The target is an EfeO-type cupredoxin-like domain-containing protein from Alicyclobacillus, and the sequence here may be just one domain of it.

The target sequence: MGLTTVYTSTLTAHAQVSYNVTLTDSGISPATMSASEGEPVSMTIINRGTKVHNFVLPAFFIFTSNLQPGSSTSAKFTPDKTGSFPYYSDTGGQPEPGLRGTMAVH

The binder, a 66-residue minibinder, starts as: DEDELDEEDLRDIIRFMENMTEEMEQAMRRNGSGSLTPEEIGQFFYYFLMFLGWLRERRRRRRRRQ

Here is the predicted structure of the unmutated complex.
């Protein structure tokens, strides 16, 4: 167990949470995301549906452009308030039935 | 003319602008053209108006009672 490269084992980062968010034509996965106040959240958002979708989490000012099928985007925020906050797809300002979830911040 | 923005308002404005800038850059890369489409311009403008409305209403409730 000699001196190992630092590239593989010793990088310590601040605590953070990451989610893979999948948009489909019928829903958003996960339907619930959890985070702690002050802890950075990172999201990779991919449209796996056949229709155009966006993703909005207004409480933390996350608003994506419309994503074509197969496209992805990323978004980051650090929650500065606790509570339950909705996220959803409303492609072009029109709510999409069933495409919603909750960001729970503690 | 307007009331002074407090620290919370300024933080939210900066956070909104940072998030919107990041998403605009990603949208331009996805388009392959280095520019936003007319639909994207309209969409980002809608988000901007929605944010301004939200901020004005929160500031009114918080600071001005008549």
């Amino acid at each position: 167990m000699g001196l190992t490269t630092v590239y593989t084992s010793t990088l310590t980062a601040h605590a953070q949470v990451s989610y893979n968010v999948t948009l489909t034509d019928s829903g958003i996965s996960p339907a619930t995301m959890s985070a702690s106040e002050g802890e950075p959240v990172s999201m990779t958002i991919i449209n796996r549906g056949t229709k155009v979708h966006n993703f909005v989490l207004p409480a933390f000012f996350i608003f994506t452009s419309n994503l074509q099928p197969g496209s992805s985007t990323s978004a980051k925020f650090t929650p500065d308030k606790t509570g339950s906050f909705p996220y959803y797809s409303d492609t072009g300002g029109q709510p999409e039935p069933g495409l919603r979830g909750t960001m729970a911040v503690h | 003319d307007e009331d002074e923005l407090d620290e919370e308002d300024l933080r939210d404005i900066i956070r909104f602008m940072e998030n919107m800038t990041e998403e605009m850059e990603q949208a331009m890369r996805r388009n392959g053209s280095g520019s936003l489409t007319p639909e994207e311009i309209g969409q980002f403008f809608y988000y901007f108006l929605m944010f301004l409305g939200w901020l004005r209403e929160r500031r009114r409730r918080r600071r001005r009672r008549q």

The site spans the target's strand residues V56, F61 to T64 and S71 to F77, along with neighboring loops. It has a hydrophobic part around F61 and F63, with the acidic D80 nearby, and a polar part around S65, N66, T73 and S74. The binder meets it with two helices. All structures and outcomes here are computed predictions, and none is measured in an assay.

Each trial mutates the parent sequence, meaning the best design so far, and is judged against it. Contacts run from binder residues to target residues.

Where does a variant with R15S, E40D and Y47F land relative to the parent sequence? Far below it, by prediction. On the binder's first helix, R15 lies against target F61 and forms a salt bridge with D80, whereas serine only grazes F61. On the second helix, position 40 just brushes S65 before and after. Phenylalanine at 47 still rests on V56 and F63, but without the tyrosine hydroxyl it loses the hydrogen bonds to N54 and the T64 backbone. That is a plausible cost, though the trial cannot separate the three mutations.

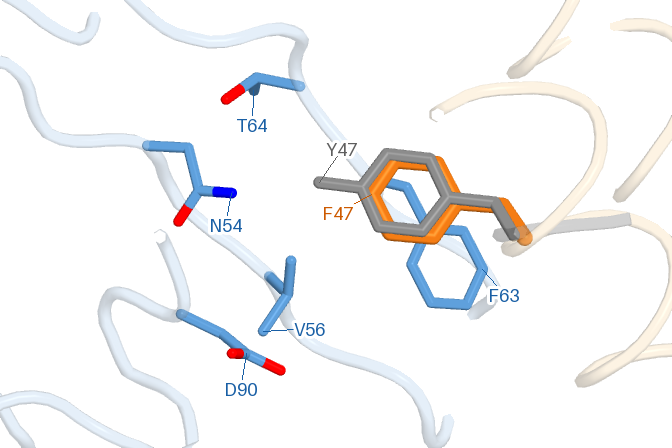
Y47F near target N54, V56, F63 and T64, with the old side chain gray, the new one orange and target residues blue. Dashes in these pictures mark polar contacts in a single prediction; the text follows the consensus of the predictions, so the two can differ.

What happens to affinity when R15Q, Q26E and Y47R are introduced? Predicted affinity falls sharply. The variant has no reliable placement on the target, so its contacts are unknown. In the parent sequence, R15 pairs with D80, Q26 hydrogen-bonds to T73 and S74, and Y47 covers V56 and F63. Arginine seems a poor substitute for a ring on that hydrophobic surface, but any of these changes could be responsible.

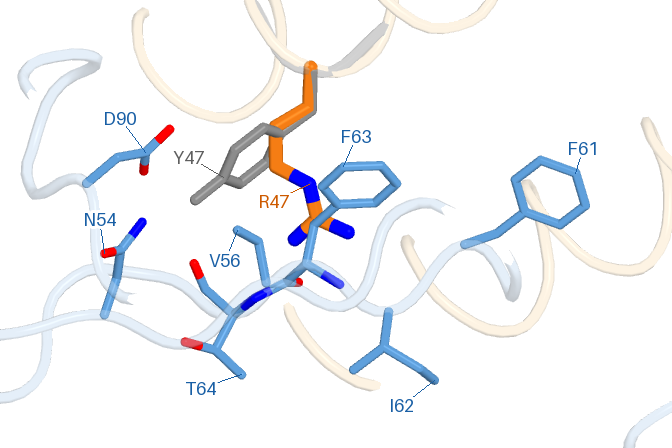
Y47R, laid onto the parent's pose, near target N54, V56, F63 and T64.

Would Q26E alone be preferred over the parent sequence? No, the parent is predicted to bind far better. Binder Q26, on the first helix, hydrogen-bonds to T73 and to both the side chain and backbone of S74, while the variant finds no dependable pose. Glutamate has nearly the same shape, but it adds a charge and cannot donate a hydrogen bond, which may be what this strand needs. This mutation would be enough by itself to account for the previous result.

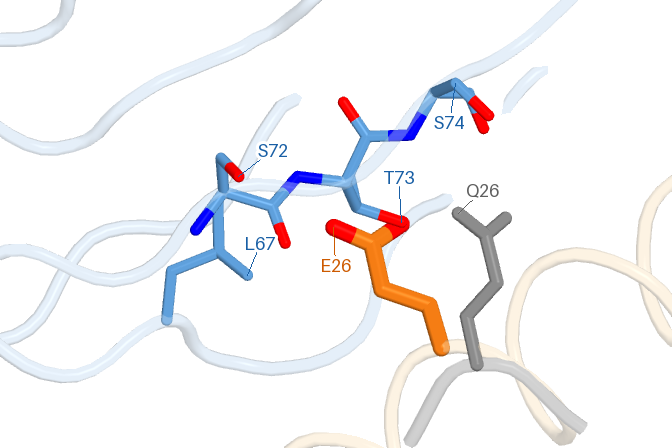
Q26E, laid onto the parent's pose, near target S72, T73 and S74.

Would you call N19R, E23K and F44A together a gain or a loss for binding? Seemingly a large loss, as modelled. On the first helix, N19 ordinarily hydrogen-bonds to the backbone of target F60 and F61, and E23 to S65 and T73. On the second, F44 leans on S65. The variant cannot be placed with confidence. Long, positive side chains may fit these polar contacts badly, and alanine removes a ring, but the effects are not separable.

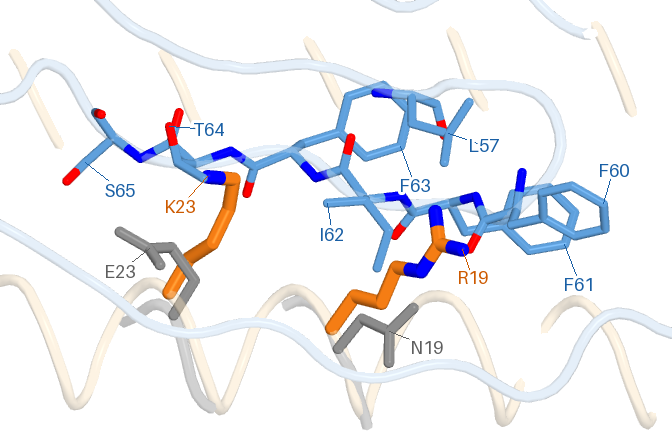
N19R and E23K, laid onto the parent's pose, near target F60, F61, T64 and S65.

Where does the combination of E23D, Q43F and F44L land? Far below the parent sequence in predicted binding. All three binder positions originally meet target S65, and Q43 also hydrogen-bonds to N66. Aspartate keeps the charge at 23 but shortens its reach, phenylalanine cannot make glutamine's hydrogen bonds, and leucine is smaller than the ring it replaces. With no trustworthy pose, these remain possible explanations only.

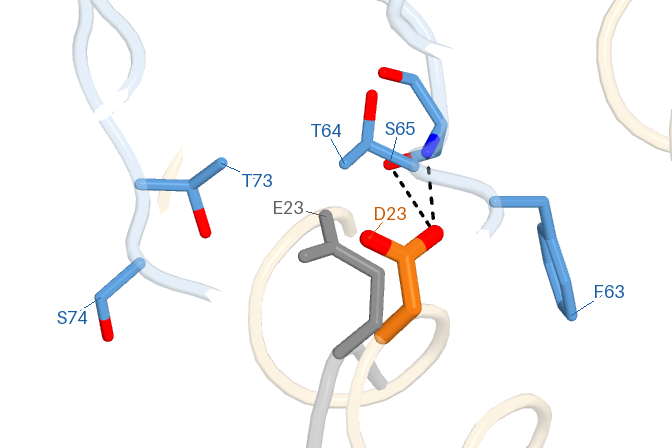
E23D near target T64, S65, T73 and S74.

What becomes of affinity with F16L, E23M and F51W? It is predicted to drop steeply. In the parent sequence, F16 on the first helix sits against target F61 and F63, and F51 on the second against F61. The variant reshapes this aromatic cluster and also removes the polar tip that E23 offers to S65 and T73. Its placement is uncertain, and either change could be the cause.

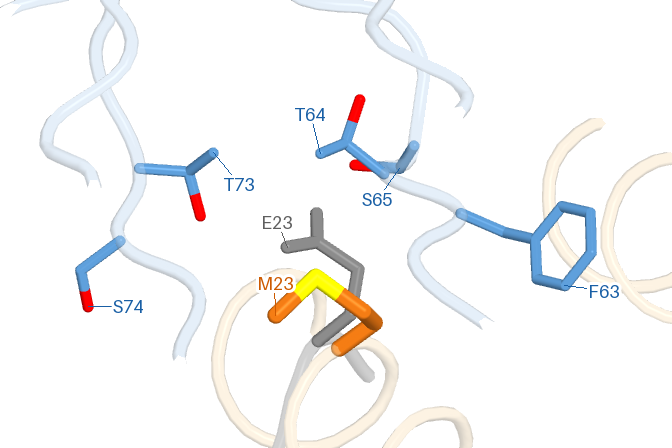
E23M near target T64, S65, T73 and S74.

Would the R15M variant be preferred for engaging the target? Yes, it is predicted to bind better. Methionine keeps the contact with target F61 and gives up the salt bridge to D80, so that charge pair is dispensable. A long, nonpolar side chain probably suits the neighboring ring better than a charged one. The earlier serine and glutamine offer less hydrophobic surface, though neither was tested alone. R15M is carried forward.

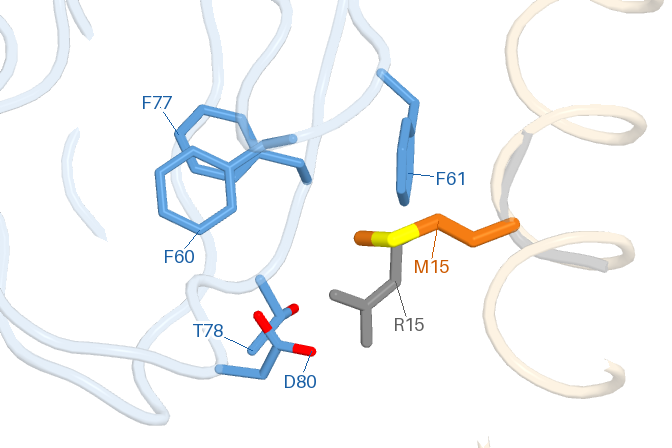
R15M near target F60, F61 and D80.

Is Q43T, in your view, a gain or a loss? Seemingly a wash in the prediction. Binder Q43 lies along target S65 and N66 and hydrogen-bonds to N66, while the shorter threonine only skims T64 and N66. Elsewhere, binder E23 gains a contact with T73. Either that compensates or the bonds from Q43 contribute little. The parent sequence keeps glutamine.

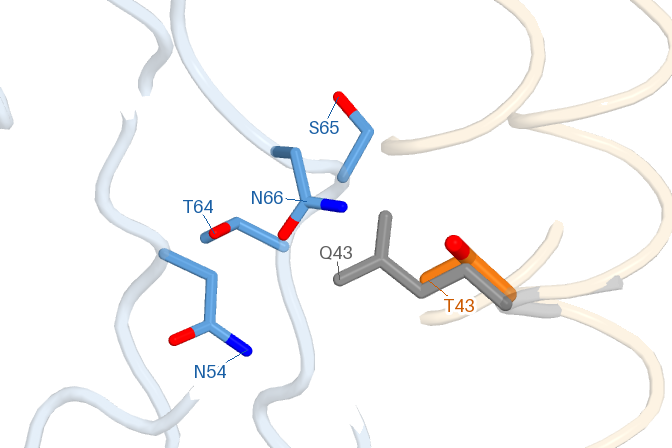
Q43T near target T64, S65 and N66.

Where does G32E land relative to the parent sequence? Above it, in the prediction. Position 32 lies in the binder's loop, and neither residue makes a lasting contact with the target, so the interface does not explain the result. An effect on loop flexibility or overall charge is conceivable. G32E joins the parent sequence.

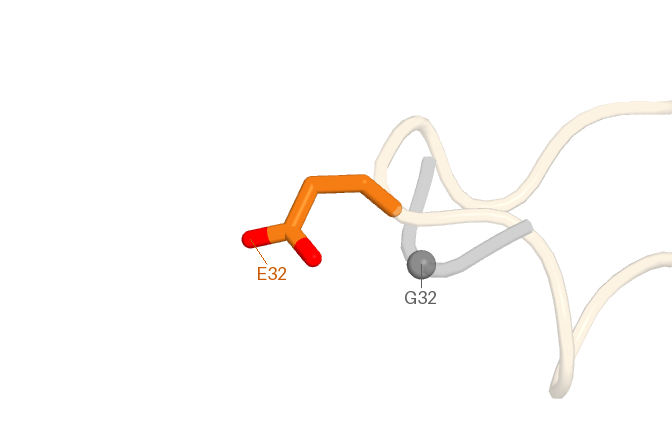
G32E, with no target residue close enough to be drawn.

What happens to affinity when Q26R is introduced? Expected affinity falls a long way. The binder's glutamine rests on target S74 and hydrogen-bonds to it and T73, whereas the arginine variant settles into no convincing pose. Both charges have now been tried alone here, with the same result. The likely lesson is that this spot favors a neutral amide that can both donate and accept hydrogen bonds.

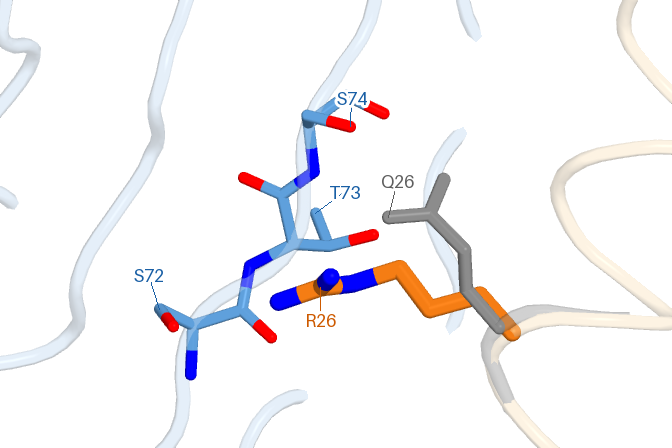
Q26R, laid onto the parent's pose, near target S72, T73 and S74.

Would a variant with E23I, Q43L and F51Q be preferred? No, the parent sequence is far ahead in predicted binding. Hydrophobic side chains replace those that hydrogen-bond to target S65, T73 and N66, while a polar one replaces the ring against F61. This appears to mismatch both parts of the site. Since threonine is tolerated at 43, the other two positions are the stronger suspects, but there is no reliable pose to check.

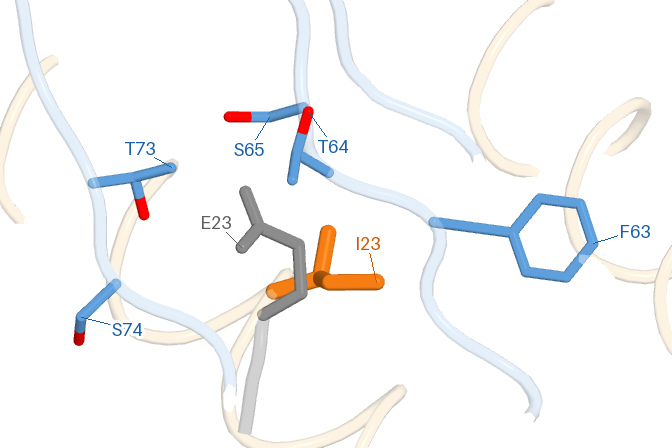
E23I near target T64, S65, T73 and S74.

Would you judge M50W a gain or a loss? Seemingly a gain in predicted binding. Binder M50, on the second helix, touches target F63 in the starting design but has no persistent contact in the current parent sequence. Tryptophan reaches P58, F61 and F63. Its broad ring system probably covers hydrophobic surface that methionine leaves open, and M50W is kept.

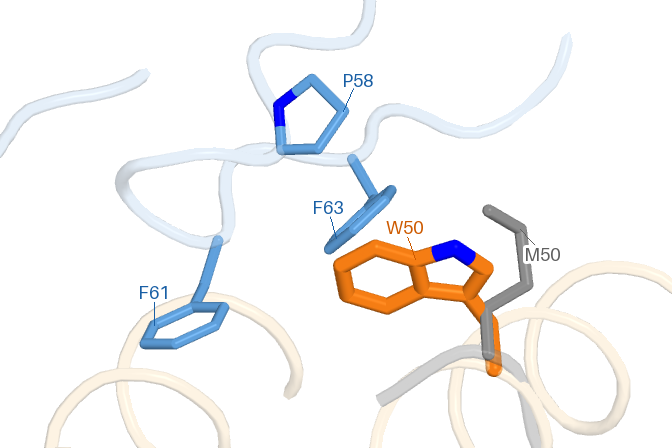
M50W near target P58, F61 and F63.

Where does the W54Y variant land? On par with the parent sequence, as computed. One turn further along the binder's second helix, either ring rests against target F61. The smaller aromatic side chain appears sufficient here but offers no advantage, and W54 stays.

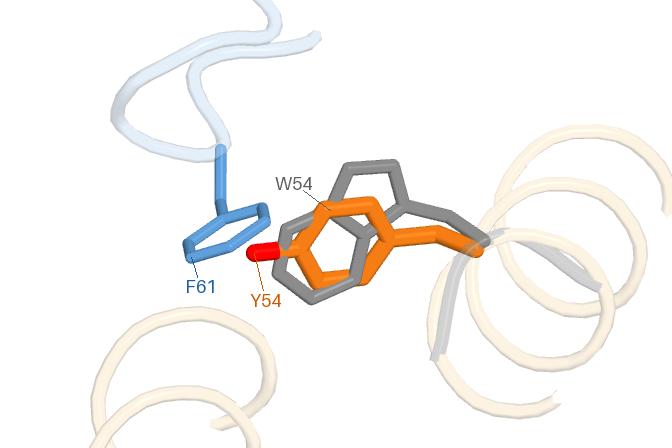
W54Y beside target F61.

What does D12S do to affinity? Predicted affinity holds steady. Binder D12, on the first helix, touches target F61 and sits near the similarly charged D80. Serine keeps the contact and removes that charge, which suggests that any repulsion costs little. The parent sequence retains D12.

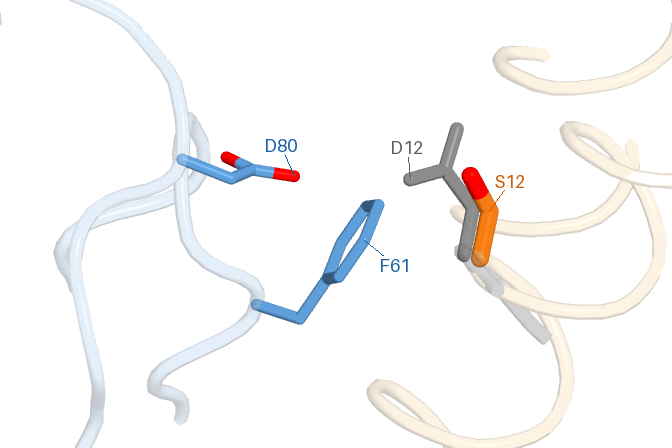
D12S near target F61 and D80.

Would N19Y be preferred for engaging the target? No, the parent sequence is predicted to bind far better. Binder N19 hydrogen-bonds to the backbone of target F60 and F61, and tyrosine trades those bonds for contact with F61 and F77. Further along the helix, E23 no longer rests against T73, nor R30 against L67. The bulky ring may nudge the helix out of place, and its extra surface apparently cannot replace a compact amide bonded to the backbone.

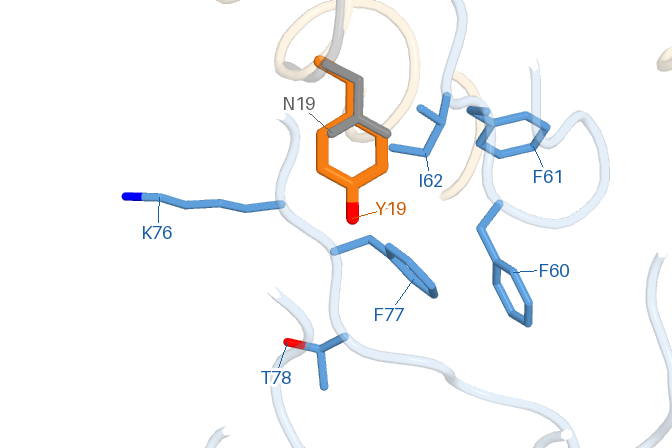
N19Y near target F60, F61 and F77.

Would you say L5D, M20I and E23Q together are a gain or a loss? Seemingly a gain, according to the prediction. Binder position 5 has no stable target contact either way, and isoleucine at 20 meets F63 as methionine does. Glutamine at 23 stays against T64 and keeps the hydrogen bond to T73, but exchanges the bonds to S65 for one to the S74 backbone. Binder N19 also gains contact with I62, while R30 loses L67. An amide may suit this strand, as it does at 26, but no single mutation can take the credit. All three are carried forward.

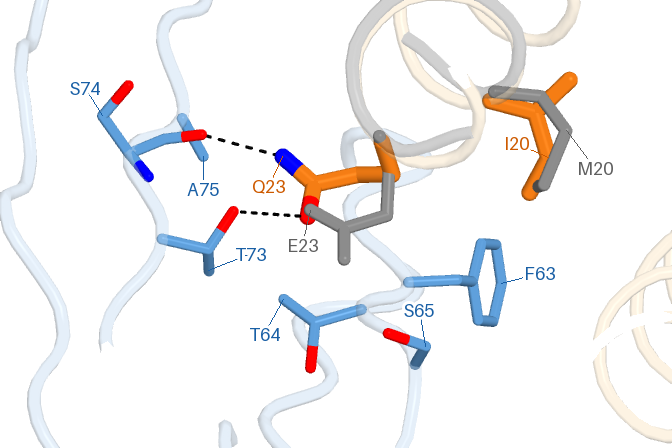
E23Q and M20I near target F63, T64, T73 and S74.

The best design overall carries L5D, R15M, M20I, E23Q, G32E and M50W. It has a confidently modelled interface and is predicted to bind far better than the starting design.

Its sequence is: DEDEDDEEDLRDIIMFMENITEQMEQAMRRNESGSLTPEEIGQFFYYFLWFLGWLRERRRRRRRRQ

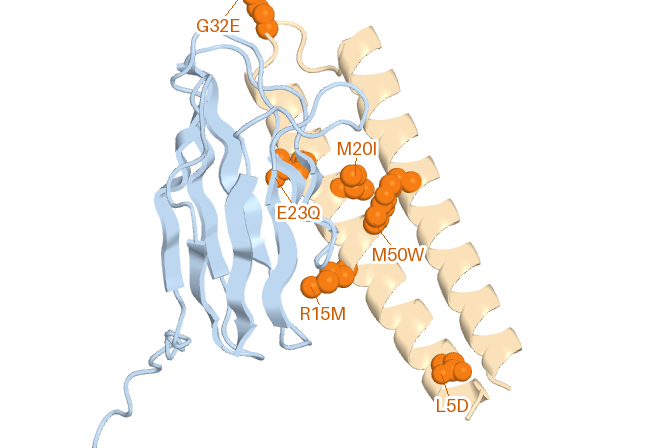
The whole final complex, with the target pale blue, the binder pale orange and the side chains that differ from the start as orange spheres.

So what does this target want from a binder? The predictions favor hydrophobic cover over target P58, F60, F61 and F63. Binder M15 and W50 each help on their own, and F16, I20, F51 and an aromatic residue at 54 complete the patch. Y47 bridges hydrophobic and polar surface and looks worth keeping, although it is never changed alone.

Along the target's exposed backbone and polar strand, the predictions favor neutral amides: N19 for F60 and F61, and Q26 for T73 and S74. Position 23 appears to suit a polar side chain of glutamine or glutamate length, though that evidence comes only from combined mutations, and R30 adds hydrogen bonds nearby. Positions 12 and 43 accept small polar replacements, and glutamate is favored over glycine at loop position 32 for reasons the contacts leave open.

The clearest things to avoid, by these predictions, are a charge at 26 and a bulky ring at 19. Nor is there reason to sacrifice hydrophobic contact for electrostatics at target D80, since the salt bridge proves dispensable and removing the nearby like charge brings no predicted benefit.